# Binder variants against a tRNA-splicing endonuclease

The target is the tRNA-splicing endonuclease of Sulfolobus acidocaldarius.

Target sequence: MIQGEILGDKVLINDVEKAKEIYKLGYYGKPLDITKPKSPEDIKKPLILSLIEALYLSKKKIIEVIRDGKVIDDALLYKIGMENIPRFELLYTVYEDLREKKFVVRSGMKYGADFAIYTVAPGLEHAPYLVIAIDEEQEISPNEILGFGRVSHSTRKNLILSIVNQRNRSIRYIMFKWLKL

Starting minibinder sequence: MVKEEREELIKEMKESLKAIVEENKKYLKEDGYDLDFEIILDDEGKVEGIVIIVHIKQAEILADMINTILYYFRKLDEVEQ

A model of the two together, with the target as the first chain:
Amino acid sequence: MIQGEILGDKVLINDVEKAKEIYKLGYYGKPLDITKPKSPEDIKKPLILSLIEALYLSKKKIIEVIRDGKVIDDALLYKIGMENIPRFELLYTVYEDLREKKFVVRSGMKYGADFAIYTVAPGLEHAPYLVIAIDEEQEISPNEILGFGRVSHSTRKNLILSIVNQRNRSIRYIMFKWLKL
Amino acid sequence: MVKEEREELIKEMKESLKAIVEENKKYLKEDGYDLDFEIILDDEGKVEGIVIIVHIKQAEILADMINTILYYFRKLDEVEQ
């Protein structure tokens, strides 16, 4: 089992060869250097995973997460995620759904979204879709709509709202074509 | 029974969204703006998602559409429980 160590609100895969394996599986995480790798073979440094990525990989039995020399089970890792990541439950539900649909899923934060998704490899395509996670019980204000417009317009990417029912964790989507506000 | 209730809610949602588009028609005619939607069903007739075709400058109209969709998603979930 590949081992990852908690460092604050992240998980470190310190073994570079294991880091390459994880990146090759689905472009999980980011290497410690500032250079965006073009392929898994370019990974020369340890890999940093978000808590969302780490929980997903742990539940898939690809990694085990270590804190203070002890393995953290999925329930505790989930609790740590909730304590450290705003909206963790919502974000994890959407992340898991997208991964099960075979998208490559990366952070959308630099675009003002929750996720950026790819159908191929990040180095081979621009992300065609940005995803924002929405609780089904939420009410959306006009100011939030203007925010969605800025995300879509400034990035020239299509926008998806992933709508989550928190009781049963099912998801429906709202996709915008030609969103221009 | 569940299927029939679902179909009725989908019809209500469609009518509500069409009413929003029609009610705001004056904004849609200016400067070549457009607003439309498509409800996407899975093989069982359950709502999988909604596509919104959007070329408008009025955030309030889009907020109204999205909140209407969220209302019907909640109602559909109540029927499926």

All structures and changes in binding described here are computed predictions, not measurements.

## The contact helix and the paired strand

The first candidate is I56M+A63Y+F73R. Binder Ile56 grazes target Lys180 and Leu181, Ala63 rests on target Pro142, and Phe73 lies against target Glu136, Ile163 and Arg172. Keep, cut, or indifferent?

Cut; predicted binding is far worse than for the start. The binder cannot be placed reliably, so no contacts are available to explain the loss or single out an edit.

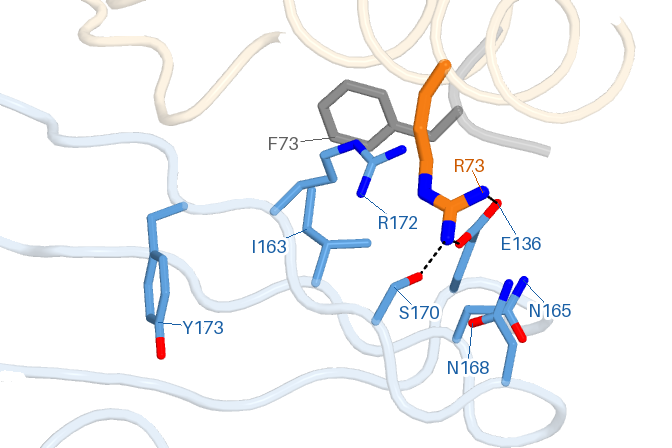
F73R near target Glu136, Ile163 and Arg172, with the old side chain gray, the new one orange and target residues blue. Each close-up shows one of several predicted models, with close polar atoms joined by dashes; only those that persist from model to model count as bonds in the text.

Binder Val51 touches target Met175 and Lys177, Ile66 meets target Ile140 and Phe176, and Arg74 hydrogen-bonds to the backbone of target Glu136. How would you characterise the effect of V51Y+I66E+R74A?

Very unfavourable: predicted binding suffers greatly, and the pose is uncertain. Burying a charged Glu66 among hydrophobic side chains is a plausible cost, though that edit is not tested alone.

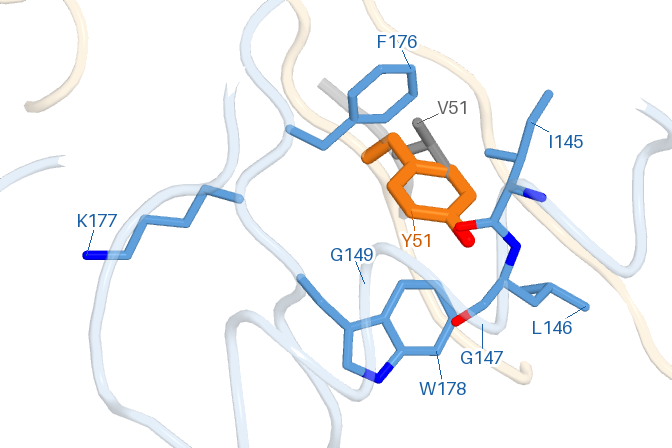
V51Y, with the old binder laid onto the new pose, near target Phe176, Lys177 and Trp178.

Binder Val47 contacts target Arg172, while Ile50 and Val54 pair backbone to backbone with target Tyr173, Met175 and Lys177. Gain, loss or no change from V47Q+I50E+V54W?

A large predicted loss, so the start remains the best design so far. The binder shifts: Glu50 pairs with target Lys177, Gln47 bonds to target Tyr129, and Trp54 meets target His153. Binder Glu48 loses its pairing with target Tyr173, suggesting that the original strand alignment matters.

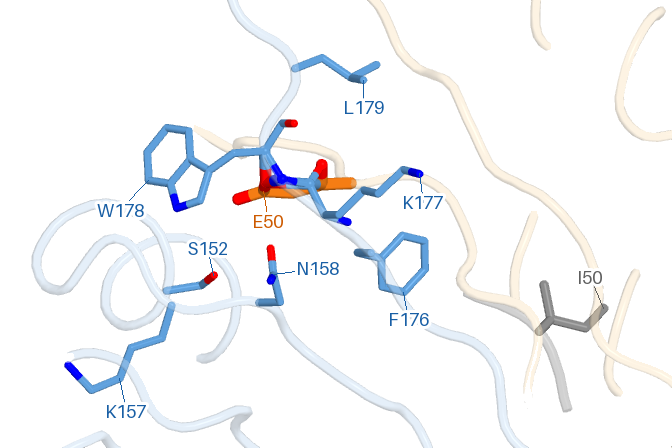
I50E, with the old binder laid onto the new pose, near target Phe176, Lys177 and Trp178.

I50V+V54A+D77N changes the same two strand-pairing residues and binder Asp77, which forms a salt bridge with target Arg172 close to target Glu136. What is it likely to do to binding?

Enhance it, the prediction says, and all three edits carry forward. Val50 keeps its pairing, and Ala54 pairs with target Leu179 as well as Lys177. Asn77 hydrogen-bonds to target Glu136, Ser170 and Arg172. Longer strand pairing and relief of charge repulsion may both help, but their shares cannot be separated.

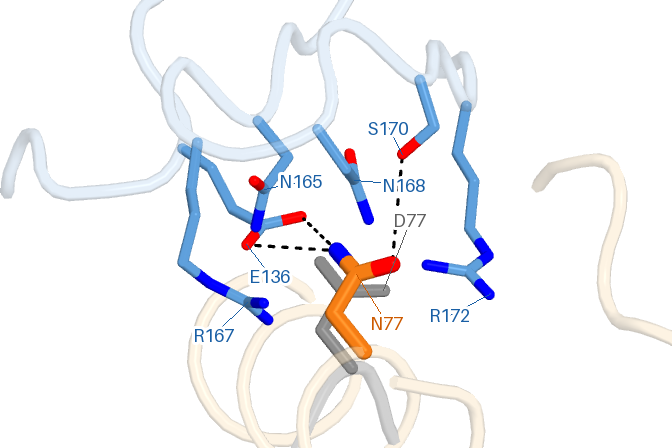
D77N among target Glu136, Asn165, Ser170 and Arg172.

In the best design so far, Ile40 grazes target Tyr173, Val51 touches target Lys177, and Glu80 forms a salt bridge with target Arg172. Good or bad for binding: I40W+V51Y+E80W?

Bad, as modelled, and the edits are dropped. Trp40 and Tyr51 both reach target Met175, but Trp80 finds no steady partner. The added aromatic packing may not make up for the lost salt bridge.

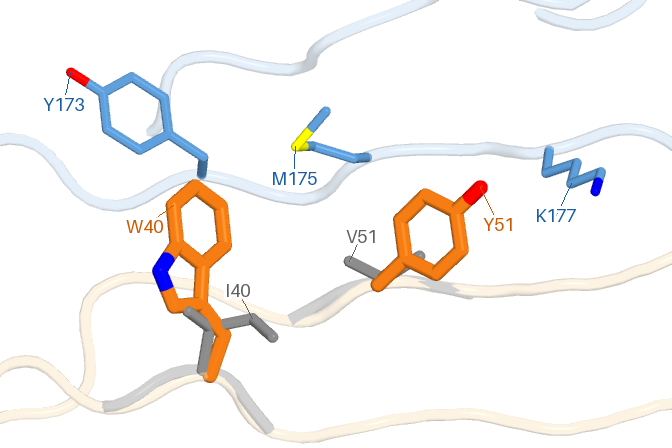
V51Y and I40W beside target Tyr173, Met175 and Lys177.

## The hydrophobic patch and its borders

Binder Ile66 sits against target Ile140, Ile145 and Phe176. Does I66V improve or worsen binding?

It improves predicted binding and carries forward. Val66 keeps target Ile140 and Phe176 but leaves Ile145, and binder Asn77 gains a hydrogen bond to target Asn168. A slightly smaller hydrophobic side chain may let the helix settle more comfortably in this design.

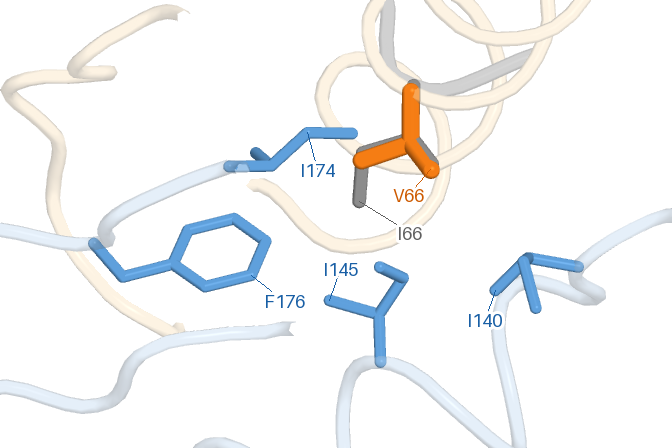
I66V against target Ile140, Ile145, Ile174 and Phe176.

Binder Asp36 has no steady target contact, Ile56 touches target Gly149 and Trp178, and Asn77 bonds to target Glu136, Asn168, Ser170 and Arg172. What is your call on D36G+I56F+N77D: keep, cut, or indifferent?

Indifferent; predicted binding is flat, and nothing is adopted. Phe56 spreads onto target Phe148, Ser152, Phe176 and Leu181, while binder Ala54 loses its strand pairing. Asp77 regains both its salt bridge with target Arg172 and its like-charge approach to Glu136. Gains and losses may cancel.

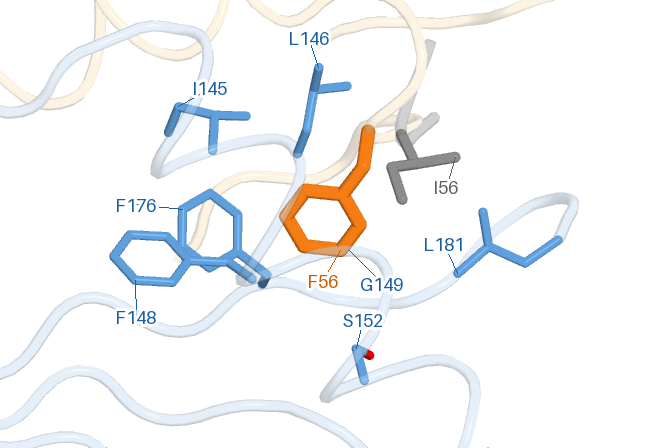
I56F near target Phe148, Gly149, Ser152, Phe176 and Leu181.

Binder Glu48 pairs with target Tyr173, Leu62 touches target Ile145 and Trp178, and Asn67 hydrogen-bonds to the backbone of target Ile140. What is the effect of E48W+L62I+N67M?

Unfavourable: predicted binding suffers, and the candidate is set aside. Trp48 keeps the pairing and reaches target Met175, while Ile62 meets target Leu146, Phe176 and Trp178. Met67 only brushes the target and cannot supply the amide's hydrogen bond, which may contribute to the loss.

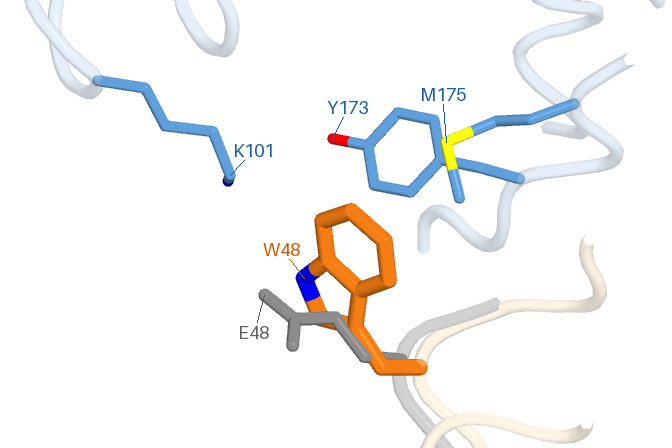
E48W beside target Lys101, Tyr173 and Met175.

Binder Phe73 lies across target Glu136, Ile163, Arg172 and Ile174. Gain, loss or no change from F73E?

A large predicted loss, so phenylalanine stays. Glu73 forms a salt bridge with target Arg172 but gives up the other three partners. This lone edit suggests that covering the target's two isoleucines is worth much more here than a charge pair.

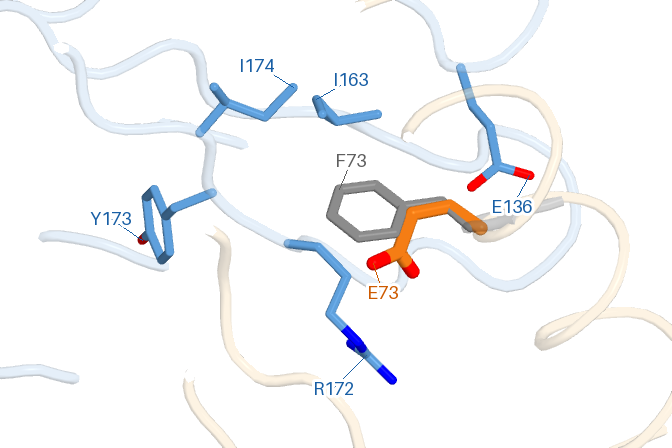
F73E among target Glu136, Ile163, Arg172 and Ile174.

## The strand's flanks and the helix's polar end

Binder Val47 touches target Arg172 and bonds to it through its own backbone. Ile56 meets target Gly149 and Trp178, and Gln81 grazes target Asn168. What is V47Y+I56L+Q81T likely to do?

It is expected to diminish binding and is dropped. Leu56 and Thr81 keep the old contacts, but Tyr47 leaves target Arg172 for Lys101, Phe103 and Tyr173. That move is a possible cause, though it is not isolated.

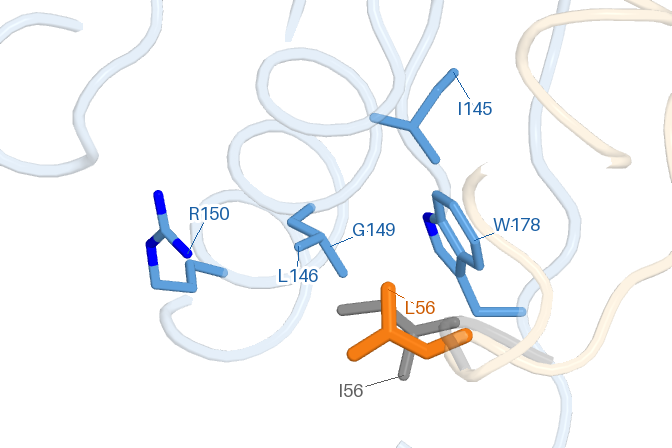
I56L near target Gly149 and Trp178.

Binder Val51 touches target Lys177, Asn67 bonds to the backbone of target Ile140, and Asn77 bonds to target Glu136, Asn168, Ser170 and Arg172. Good or bad for binding: V51Y+N67Y+N77H?

Very bad in the prediction, so none is kept. Tyr51 bonds to target Tyr129, and Tyr67 retains the bond to target Ile140. His77 bonds only to target Asn165 and Asn168, and binder Ala54 loses its pairing with target Lys177. Disturbing both the polar network and the strand may explain the drop.

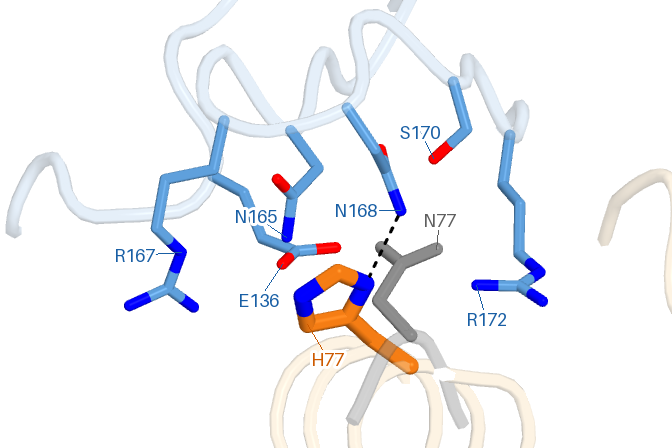
N77H among target Glu136, Asn165, Asn168, Ser170 and Arg172.

Now V51Y comes alone, replacing the binder valine that rests on target Lys177. Does it improve or worsen binding?

Neither; it looks neutral in the prediction, and valine stays. Tyr51 adds contact with target Met175, while binder Ile53 loses target Lys177. The earlier losses involving V51Y therefore probably arise from its companion edits or from the combinations.

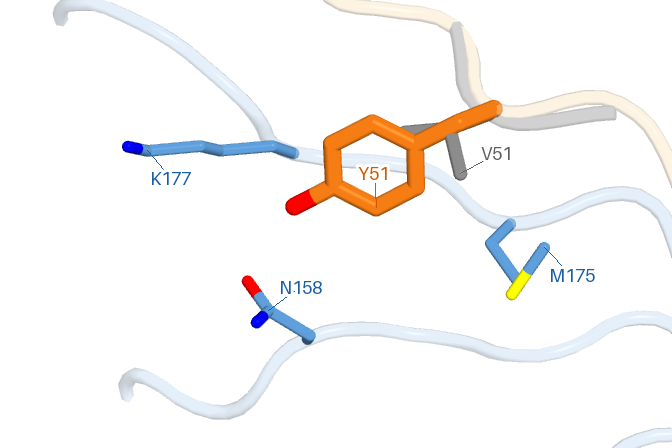
V51Y beside target Asn158, Met175 and Lys177.

Binder Val50 pairs with target Tyr173 and Met175, Leu76 brushes target Arg172, and Asn77 bonds to the polar cluster around that arginine. Keep, cut, or indifferent on V50M+L76Y+N77R?

Cut; computed binding worsens. Met50 preserves the pairing and Tyr76 leans on target Arg172. Arg77 forms salt bridges with target Glu136 and Glu137 but approaches the positive Arg167. A site with both charges may suit a small neutral amide better than a long cation.

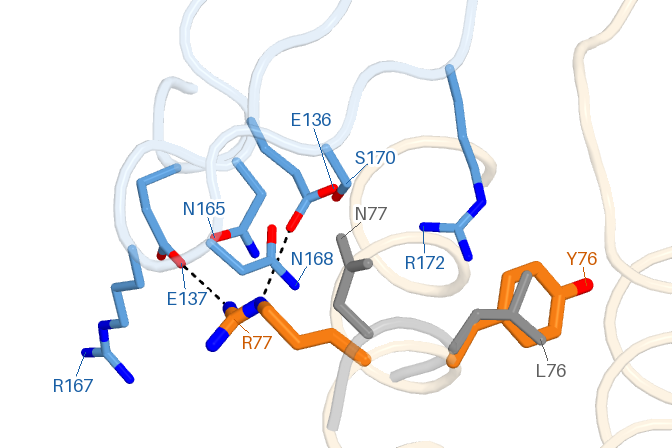
N77R and L76Y near target Glu136, Glu137, Arg167 and Arg172.

Binder Asp31 has no steady target contact, Asp34 grazes target Leu179, and Gly49 hardly reaches target Tyr173. How would you characterise D31N+D34K+G49A?

Mildly favourable: predicted binding improves slightly, and all three edits carry forward. Lys34 now lies against target Leu179 and Ala49 against target Tyr173, while Asn31 has no steady partner. The new methyl group and lysine's long carbon chain may each add a little packing.

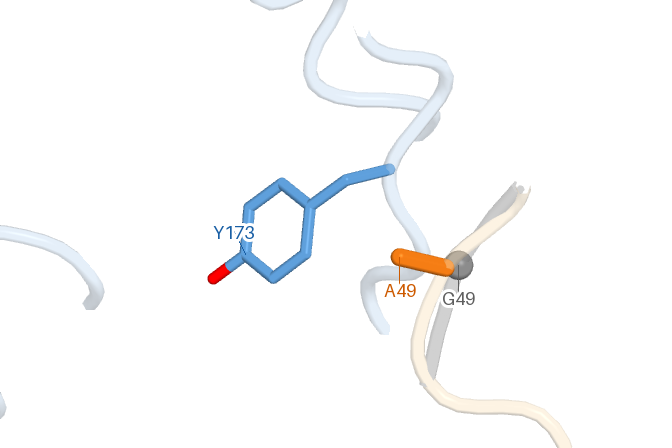
G49A beside target Tyr173.

## The helix face and the strand's far end

Binder Ala59 nestles against target Pro142, Ile145 and Leu146. Gain, loss or no change from A59V?

No predicted change, so alanine stays. Val59 touches the same residues, suggesting that the site has room for a little more bulk but does not reward it.

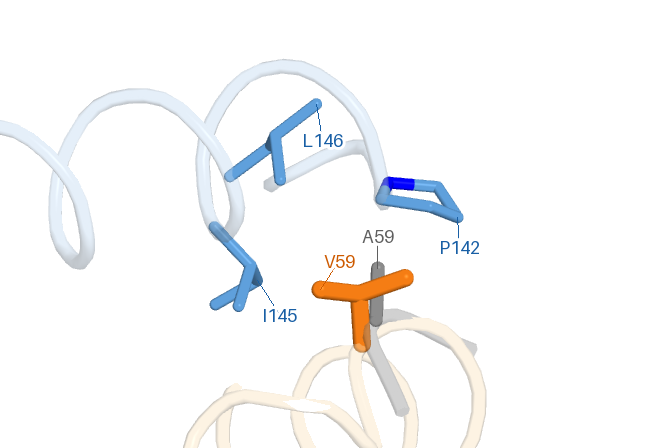
A59V against target Pro142, Ile145 and Leu146.

Binder Glu7 has no steady target contact. His55 touches target Leu179 and Leu181 and bonds to the backbone of Lys180 between them, while Val66 meets target Ile140 and Phe176. What is E7K+H55T+V66I likely to do?

Likely nothing, by the prediction, and it is not adopted. Thr55 keeps the packing without the hydrogen bond, and Ile66 adds target Ile145 and Leu161. Valine's earlier advantage may depend on context or be masked by the other edits.

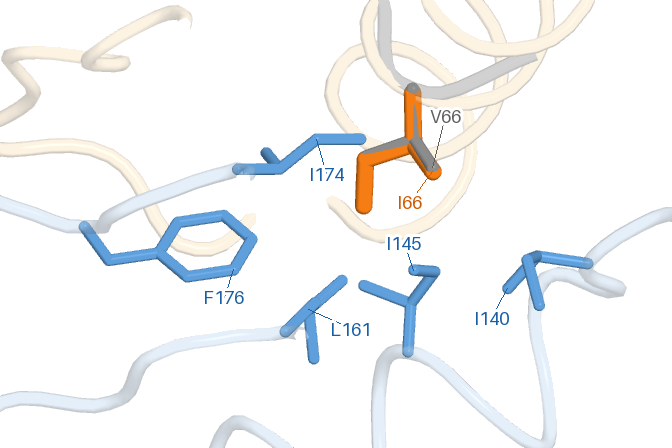
V66I among target Ile140, Ile145, Leu161 and Phe176.

Binder Glu48 pairs with target Tyr173, Ala54 pairs with target Lys177 and Leu179, and Glu80 forms a salt bridge with target Arg172. Good or bad for binding: E48W+A54F+E80Q?

Neither, as computed, and the best design so far stands. Trp48 and Phe54 keep their pairing and add packing, and Gln80 hydrogen-bonds to target Arg172. These strand positions seem to tolerate large side chains when the backbone bonds survive.

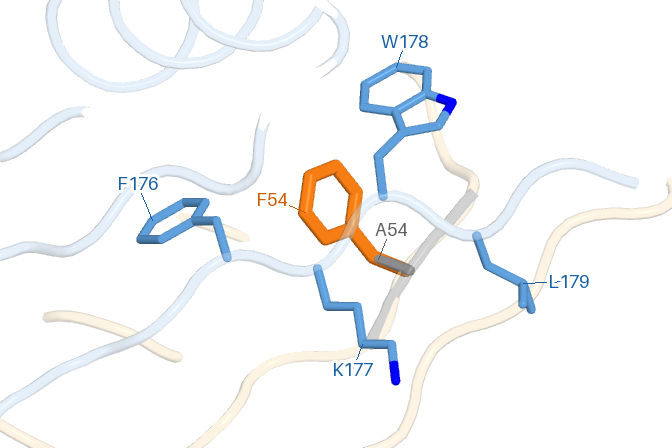
A54F beside target Phe176, Lys177, Trp178 and Leu179.

Binder Ala19 has no steady target contact, Ile53 touches target Lys177 and Leu179, and His55 contacts target Leu179 through Leu181. Does A19S+I53K+H55T improve or worsen binding?

Neither; predicted binding is about the same, and the edits are left out. Lys53 retains only target Leu179, and Thr55 again lacks the bond to target Lys180. The lost contacts appear dispensable in this combination.

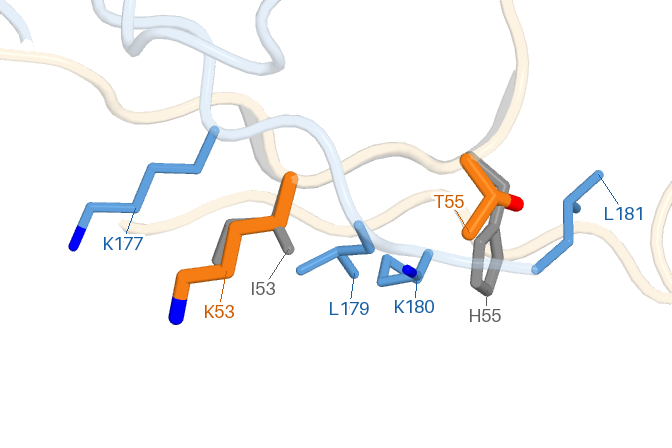
H55T and I53K near target Lys177, Leu179, Lys180 and Leu181.

Binder Ala63 rests on target Pro142, Val66 meets target Ile140 and Phe176, and Leu76 grazes target Arg172. Keep, cut, or indifferent on A63T+V66W+L76E?

Cut; predicted binding worsens. Thr63 adds target Ser141, Glu76 forms a salt bridge with target Arg172, and Trp66 reaches widely, including to target Ile134, Phe148 and Leu161. Yet binder Val47 and Ile53 lose target contacts, so the bulky ring may strain the fit elsewhere, although it is not tested alone.

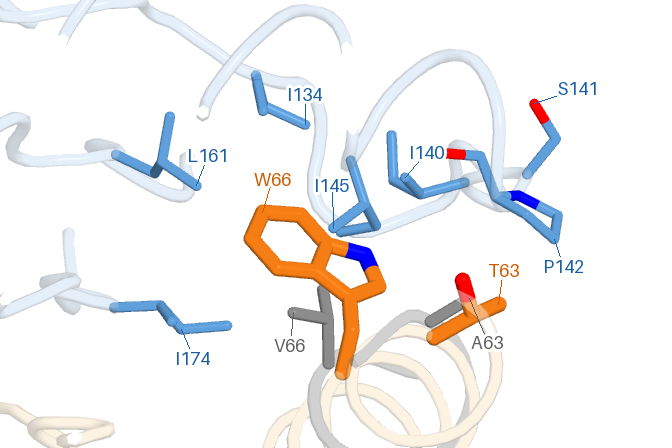
V66W and A63T among target Ile134, Ile140, Ser141, Pro142 and Leu161.

## The whole interface

The best design overall carries D31N+D34K+G49A+I50V+V54A+I66V+D77N. It is predicted to bind far better than the start, with a confidently modelled interface.

Final sequence: MVKEEREELIKEMKESLKAIVEENKKYLKENGYKLDFEIILDDEGKVEAVVIIAHIKQAEILADMVNTILYYFRKLNEVEQ

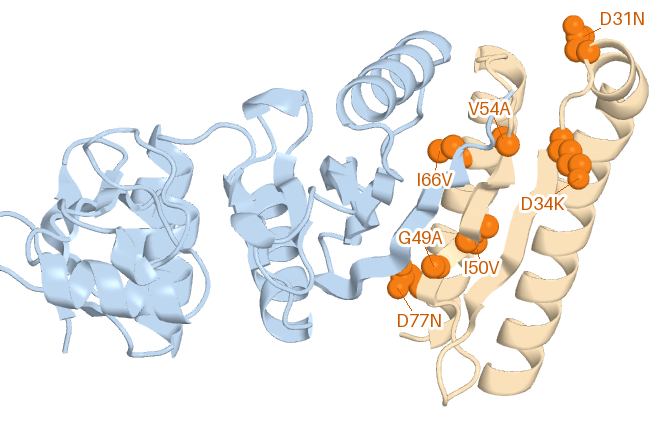
The final complex, with the target pale blue, the binder pale orange and side chains that differ from the start as orange spheres.

The predictions favour a binder strand whose positions 48, 50, 52 and 54 pair with the backbone of target Tyr173, Met175, Lys177 and Leu179. Modest side chains such as Ala49, Val50, Val51 and Ala54 suffice on this strand, and candidates that add aromatics there bring no gain.

On the binder helix, they favour small residues at 59 and 63 against target Pro142, and a compact hydrophobic residue at 66 against target Ile140 and Phe176. Binder Phe73, covering target Ile163 and Ile174, has the strongest support from a single edit. The favoured polar set is binder Asn67 bonding to the backbone of target Ile140, a neutral Asn77 between target Glu136 and Arg172, and a residue at 80 that can bond to that arginine, though this evidence comes from combined edits.

The predictions argue against shifting the strand alignment and against charge at binder position 73. Less directly, they disfavour charge or great bulk at 66 and large side chains at 77. Extra contacts and salt bridges often fail to improve predicted binding when they come at the expense of the existing fit.